# Fitting a minibinder to the helices and strands of GliT

The surface covered by this binder combined two kinds of terrain. On one side lay helices carrying small alanines, an exposed phenylalanine and several polar side chains, and on the other lay strands with a largely hydrophobic patch. The target was GliT from Sordariomycetes, possibly only one domain of it, and the binder was an 86-residue miniprotein.

Target sequence: MLHDVLIIGAGPAGLATATALSRQLYTSVLFDSGLYRNARATTMHNVLGFDHVPPAAFRAKAREDIKARYAESVIFADVEVLKTSKVKEGLFSAEDAEGKTWLGRRLVLATGVTDIMM

Starting binder: SKEYEKILKKIKKKLKPYGGDKYFIHIDPDNDPFSGGKPALIVARFPDLDVSEEDAKKEKKLAKKFIKNAKKLAKKYGLKLITANQ

This is the structural model for those sequences.
Amino acid sequence: MLHDVLIIGAGPAGLATATALSRQLYTSVLFDSGLYRNARATTMHNVLGFDHVPPAAFRAKAREDIKARYAESVIFADVEVLKTSKVKEGLFSAEDAEGKTWLGRRLVLATGVTDIMM
Amino acid sequence: SKEYEKILKKIKKKLKPYGGDKYFIHIDPDNDPFSGGKPALIVARFPDLDVSEEDAKKEKKLAKKFIKNAKKLAKKYGLKLITANQ
């Protein structure tokens, strides 16, 4: 299945992006690895610092609000993404830790630190 | 509304020199709970994964300028800036 946007990271920026895209009738897959419940590195020099991750209750509430209003537009993939690739112009893939490959027209990196190089 | 559509058009025009065509840019008048009930400027970068190391360096420089200017524009129009990967 081809989605409009693959969103890597389900922190506040990822959740807000999925909401805004859904209001514009785009489809998205929101990948949530659960990483923010682990230790966070707060001093990385990859352009973007790590912002504060909301408490688990806030994230759960935001996820429920999206599911209640945008269930047809947002798919939650509670899995770590191991690799992203550009298959061709306008087509990206994400390979998750469970061996599934996801396809999207665009990619959004919402993990705080973005790998711009390829 | 028509007011936010006009503001969005101005914002997109001003951000275009900083690589704005590589971003999803939208105004969400009601992006609760992320905005605290305030209108939000949502920006999310669409990276290109098959760029040279030299082009990636240029894109990083433009992305910094993009965010700097997006912050100024959000403040100017009373919008909360919400950004992915910034």

Every structure and effect described here was predicted by a model, and none was tested in the lab. A script chose the replacements, and each candidate was compared with the baseline, the best design up to that point.

## F24L/N31A/R45I/T83V

Binder F24 rested on target A20, L21 and Q24, while N31, R45 and T83 only grazed the surface. The combination was predicted to be very harmful. No reliable bound arrangement emerged. Losing the ring at 24 was a plausible cause, though the other replacements could have contributed.

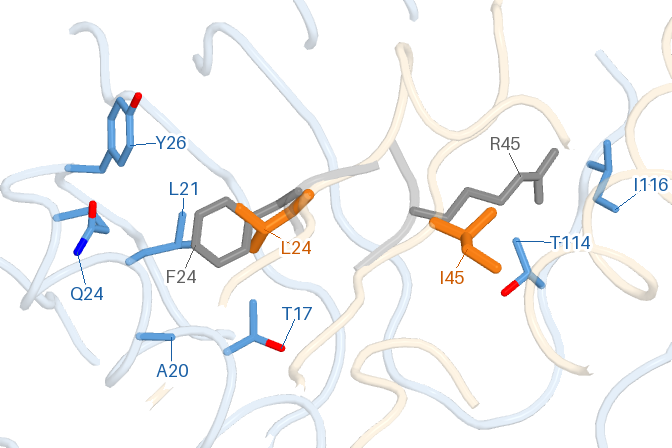
F24L and R45I overlaid on the baseline pose near target A20, L21 and Q24, with old side chains in gray, new ones in orange and target residues in blue. Here and below, any dashes link polar atoms that lie close in one sampled model; only those that persist from model to model count as bonds in the text.

## F24Y/D28G

Here F24 gained a hydroxyl, and binder D28 gave up the side chain that formed a salt bridge with target R23. This pair was computed to be strongly unfavorable, and the model could not place the binder with confidence. Glycine both removes the charge and tends to destabilize strands, so tyrosine was not necessarily at fault.

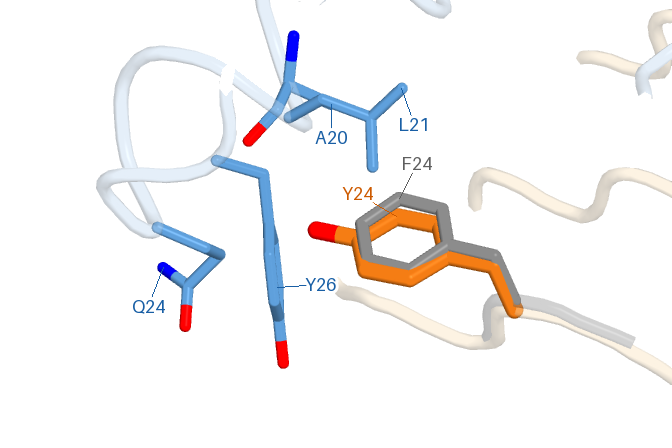
F24Y overlaid on the baseline pose beside target A20, L21, Q24 and Y26.

## P33Y/K64M

Binder P33 lay against target F58, and K64 had no lasting contact. Replacing both was predicted to be harmful. The binder's position became uncertain, perhaps because a bulky tyrosine reshaped the loop.

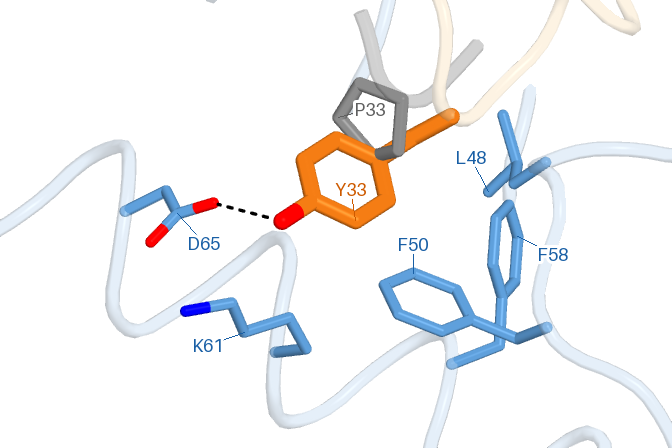
P33Y with target F58, K61 and D65.

## F24I/P33A/F34V/Q86R

Besides F24 and P33, this candidate changed binder F34, which touched target P12, L15, A16, F58 and A62, and the noncontacting Q86. The computed effect was very unfavorable. No dependable pose remained, probably because three side chains covering the target's helices shrank at once.

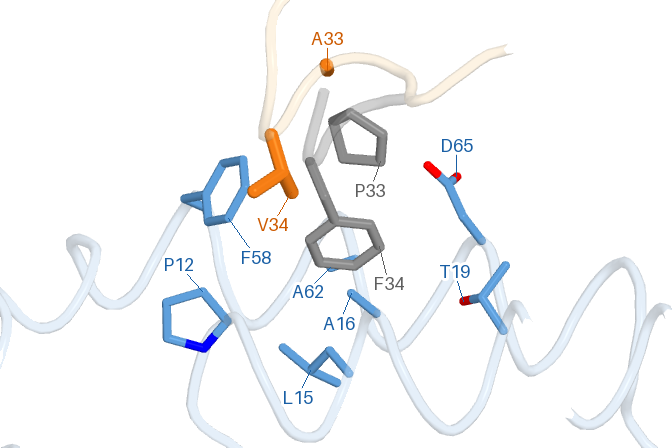
F34V and P33A overlaid on the baseline pose among target P12, L15, A16 and F58.

## I42R/F46L/L49Y/E59M

Binder I42 touched target A20, F46 lay on R106 and V108, and L49 nestled among T84, S85, F92 and L107. E59 had no regular partner. Together the replacements were predicted to be severely harmful, leaving the complex undefined. A charge at a hydrophobic contact and two reshaped anchors offered several possible causes.

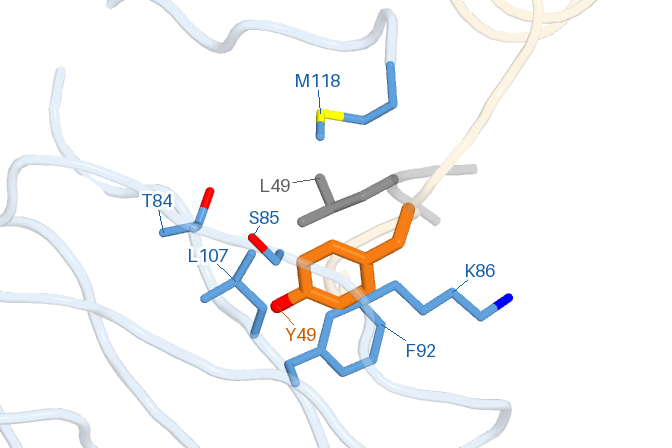
L49Y overlaid on the baseline pose near target T84, S85, F92 and L107.

## D28H/F34A/K60V/I82R

In the baseline, D28 paired with target R23, F34 bridged two target helices, I82 touched target A16, and K60 made no stable contact. The set was computed to be highly unfavorable. The model found no convincing pose, as might follow from removing an acid and a ring while charging a nonpolar contact.

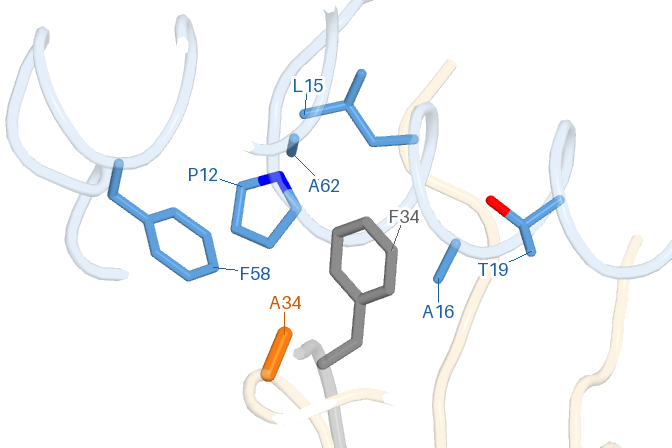
F34A overlaid on the baseline pose near target P12, A16 and F58.

## F24H/F34L/D50E/V51A

Both helix-facing phenylalanines changed, along with binder D50, which leaned on target K86, and the noncontacting V51. The prediction was again very harmful. Docking was unreliable, possibly because histidine is more polar than phenylalanine and leucine lacks its broad face.

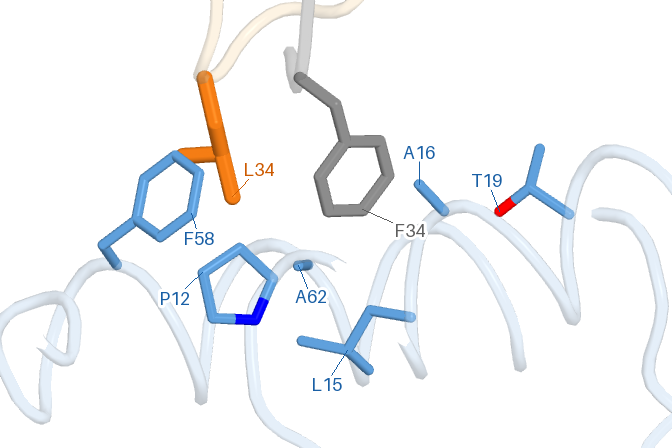
F34L overlaid on the baseline pose near target L15, A16, F58 and A62.

## P17K/H26L/D32N/T83P

Binder H26 hydrogen-bonded to target Q24. P17 and D32 had no consistent contacts, and T83 brushed target A13. The result was computed to be unfavorable.

The binder shifted, and L26 met target L21 instead of Q24. Binder F24 traded target A20 and Q24 for V108, and I42 left A20. Leucine's side chain cannot hydrogen-bond, which may have loosened the alignment, although a proline in the binder's third strand was also suspect.

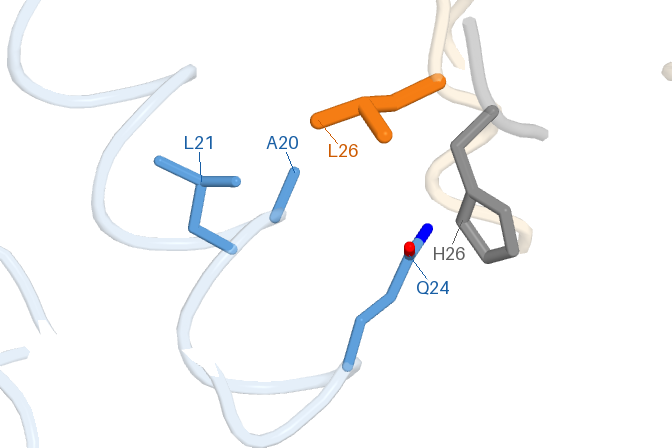
H26L beside target A20, L21 and Q24.

## D48N/E59P

Binder D48 formed a salt bridge with target K86 while sitting near the like-charged E89. Binder E59 lay in a helix, without a target partner. This pair was predicted to be very harmful, and no trustworthy pose survived. Either the lost charge or a helix-breaking proline could explain it.

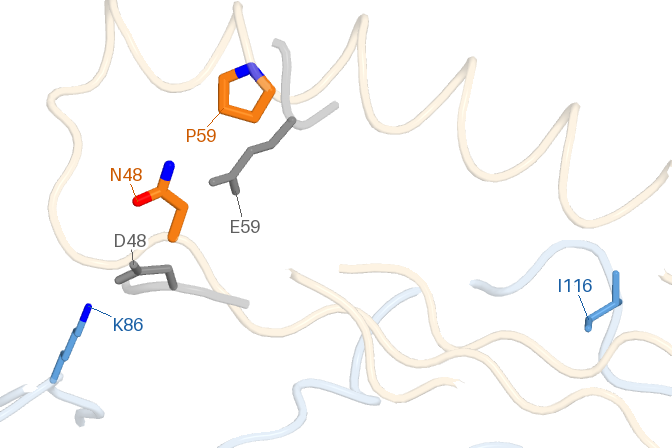
D48N and E59P, with target K86 and I116 drawn.

## L49W/T83Y

Aromatic rings replaced L49, in its niche by target F92 and L107, and T83, at the fringe near target A13. The computed outcome was unfavorable. The binder had no clear placement, suggesting that one or both sites lacked room.

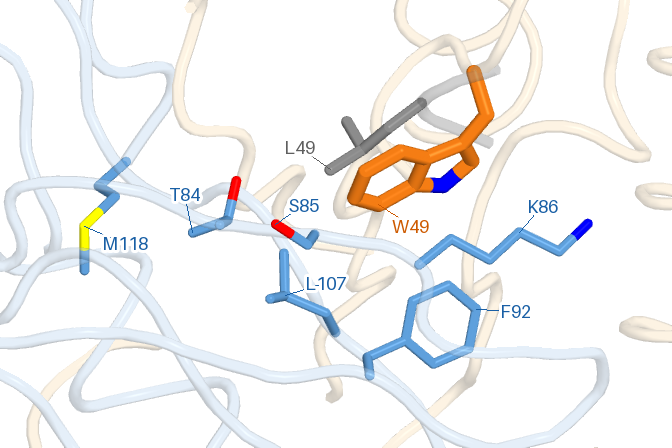
L49W among target T84, S85, F92 and L107.

## H26D/N31Y/P33E/S35A

Binder H26 bonded to target Q24, N31 skimmed the helix bearing R23, P33 touched target F58, and S35 had no steady partner. These replacements were predicted to be helpful, and all four entered the baseline.

D26 kept a hydrogen bond to Q24 and added a salt bridge with R23, while Y31 took over from P33 against F58. An acid beside arginine and a ring beside phenylalanine plausibly outweighed the costs: E33 sat near the like-charged target D65, and F34 left target L15 and A16. No single replacement could be credited.

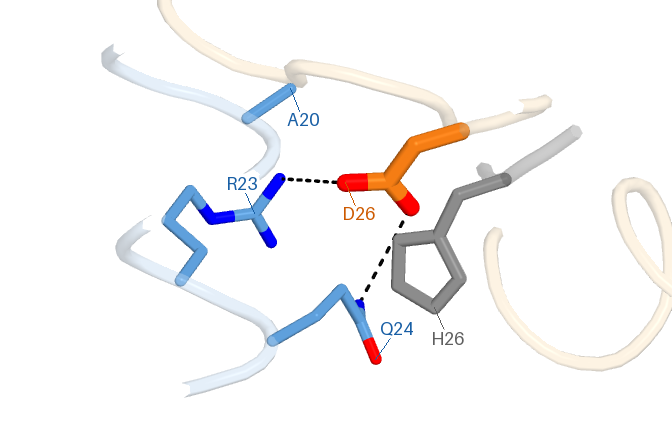
H26D with target A20, R23 and Q24.

## I25V/R45V

Binder I25 made no regular target contact, and R45 only brushed target L107 and V108. Even so, the pair was computed to be strongly unfavorable. The pose became uncertain, which such sparse contacts did not explain.

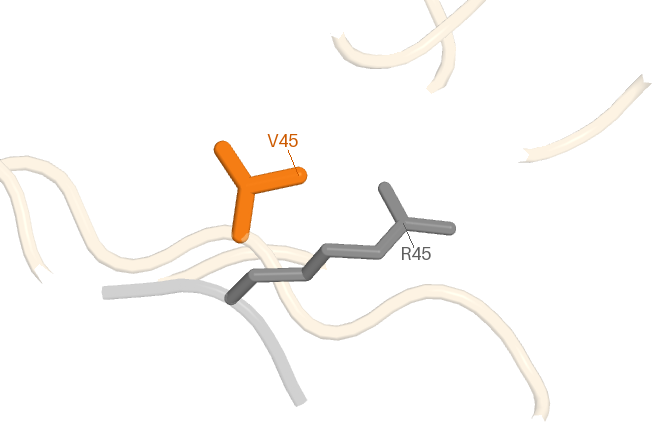
R45V overlaid on the baseline pose, with no target residue near enough to draw.

## L49F/Q86L

Binder L49 still filled its niche by target F92 and L107, while Q86 grazed target L109. Changing them was predicted to be very harmful, with no credible pose. Tyrosine, tryptophan and phenylalanine at 49 had now all accompanied losses, suggesting a leucine-sized site, though none was tried alone.

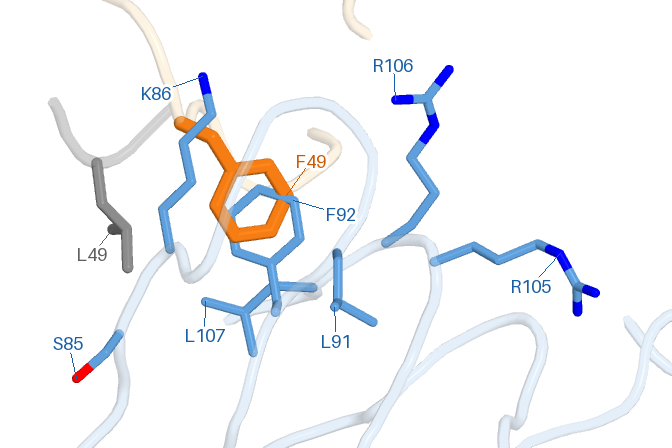
L49F overlaid on the baseline pose near target S85, F92 and L107.

## F24V/D26E/K71R/Q86E

Binder F24 covered target A20, L21 and Q24, and D26 engaged R23 and Q24. K71 had no target partner, and Q86 was marginal. The candidate was computed to be very unfavorable. The model could not settle on a complex, perhaps because valine covered too little or glutamate placed its charge too far out.

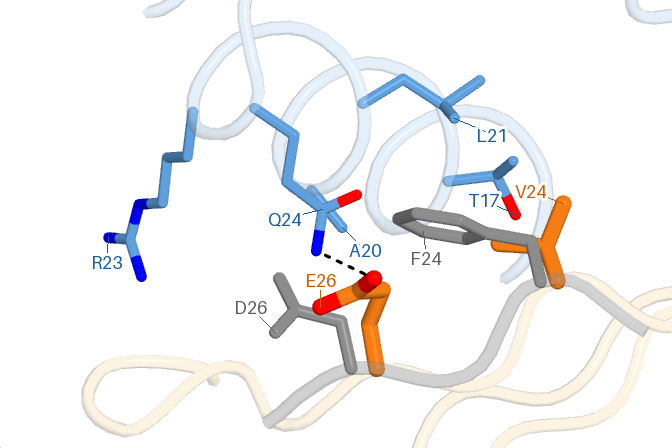
F24V and D26E near target A20, L21, R23 and Q24.

## I25V/P47V

I25V returned, this time with a replacement of binder P47, which rested on target L107 and L109. The predicted effect was helpful, and both were carried forward.

The pose shifted, and V47 kept those contacts while adding a backbone-to-backbone hydrogen bond with L107. Proline lacks a backbone NH, so valine probably let the loop pair with the target strand. V25 still had no lasting contact, and its presence here pointed to R45V as the likelier problem earlier.

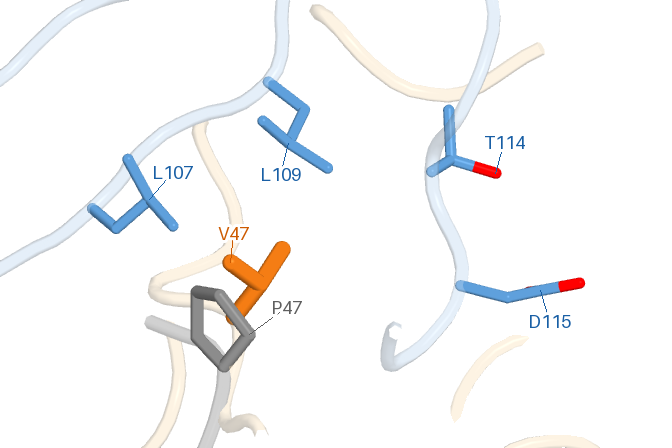
P47V beside target L107 and L109.

## F24I/E33K/F46Y/D48A

Binder F24 lay on target A20, L21 and Q24, F46 on R106 and V108, and D48 paired with K86. E33 now had no steady contact. The combination was predicted to be harmful.

K33 gained a salt bridge with target D65, though near the like-charged R69, and Y46 also reached target V5. However, I24 retained only L21, A48 lost the K86 bridge, and binder L49 slipped off target T84 and L107. The weakened anchors apparently mattered more than the additions.

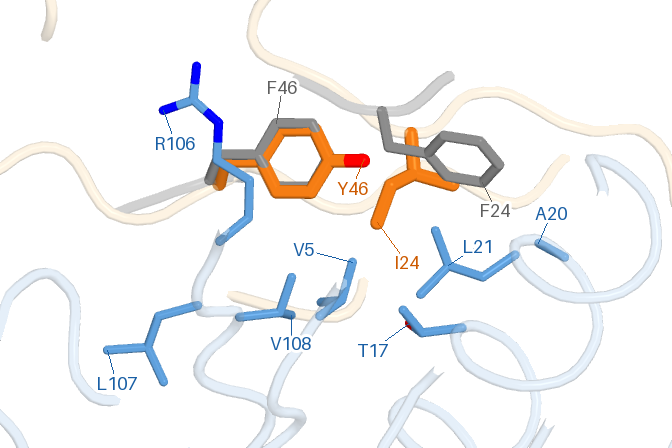
F46Y and F24I with target V5, L21, R106 and V108.

## A40F/K75T

Neither binder A40, on the second strand, nor K75, in a helix, had a steady target contact. Replacing them was computed to be favorable, and both joined the baseline.

F40 reached target A16 and F58, probably filling space that alanine had left empty, while T75 remained without a partner. As the pose adjusted, binder Y31 hydrogen-bonded to target D65, F34 gained V53 and A57, and I42 left A20. The new ring was the likelier contributor, though it was not tested separately.

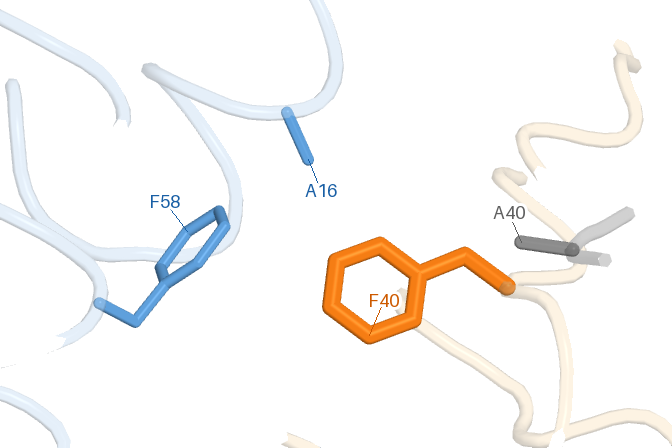
A40F against target A16 and F58.

## E33W/I82L

Binder E33 grazed target V53, and I82 sat on target A13 and I116. This pair was predicted to be very harmful.

W33 reached target K61, but binder F34 lost A57 and K61, Y31 lost its bond to D65, and L82 kept only A13. Tryptophan may have displaced its loop neighbors, and leucine's different branching may have fitted less well.

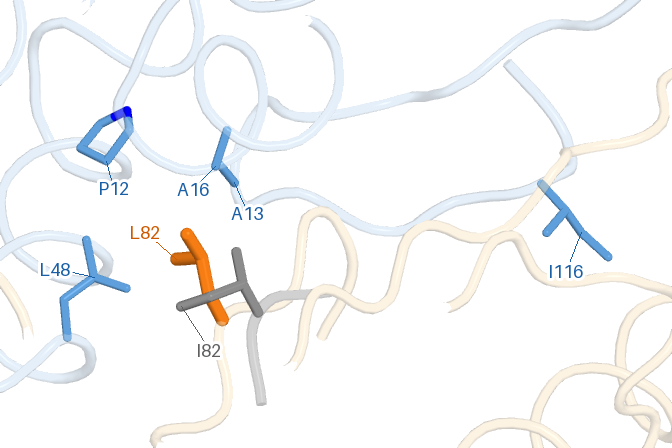
I82L near target A13, A16 and I116.

## The final design

The best design was the A40F/K75T candidate, which also carried I25V, H26D, N31Y, P33E, S35A and P47V. It was computed to be far more favorable than the start, with a confidently modelled interface.

Final binder: SKEYEKILKKIKKKLKPYGGDKYFVDIDPDYDEFAGGKPFLIVARFVDLDVSEEDAKKEKKLAKKFIKNAKKLATKYGLKLITANQ

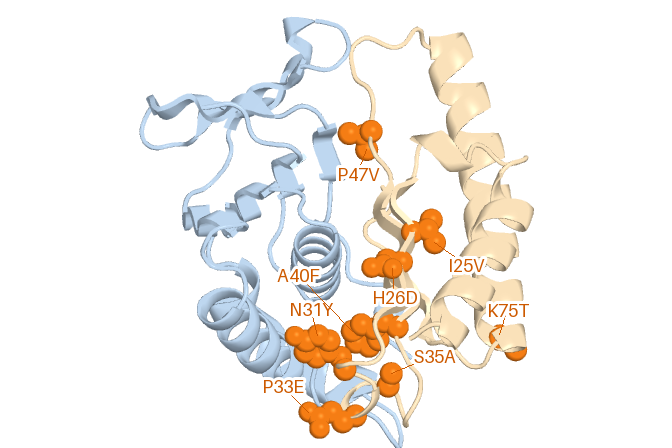
The final complex, with the target in pale blue, the binder in pale orange and side chains that differ from the start as orange spheres.

## What this target wants

On the target's helices, the predictions favored aromatic coverage: binder F24 over A20, L21 and Q24, and binder Y31, F34 and F40 around F58. Isoleucines at binder 42 and 82 covered target A16 and A13. Short acids suited the polar edge, where binder D26 ended up hydrogen-bonded to target Q24 and D28 paired with R23.

On the target's strands, they favored a ring at binder 46 over V108, a hydrophobic residue with a free backbone NH at 47 beside L107, an acid at 48 facing K86, and leucine at 49 against F92.

The predictions argued against replacing F24, shrinking F34, putting rings at 49, introducing arginine at 42 or 82, and removing the acids at 28 or 48. Because replacements always came in groups, these preferences remain inferences about predicted binding.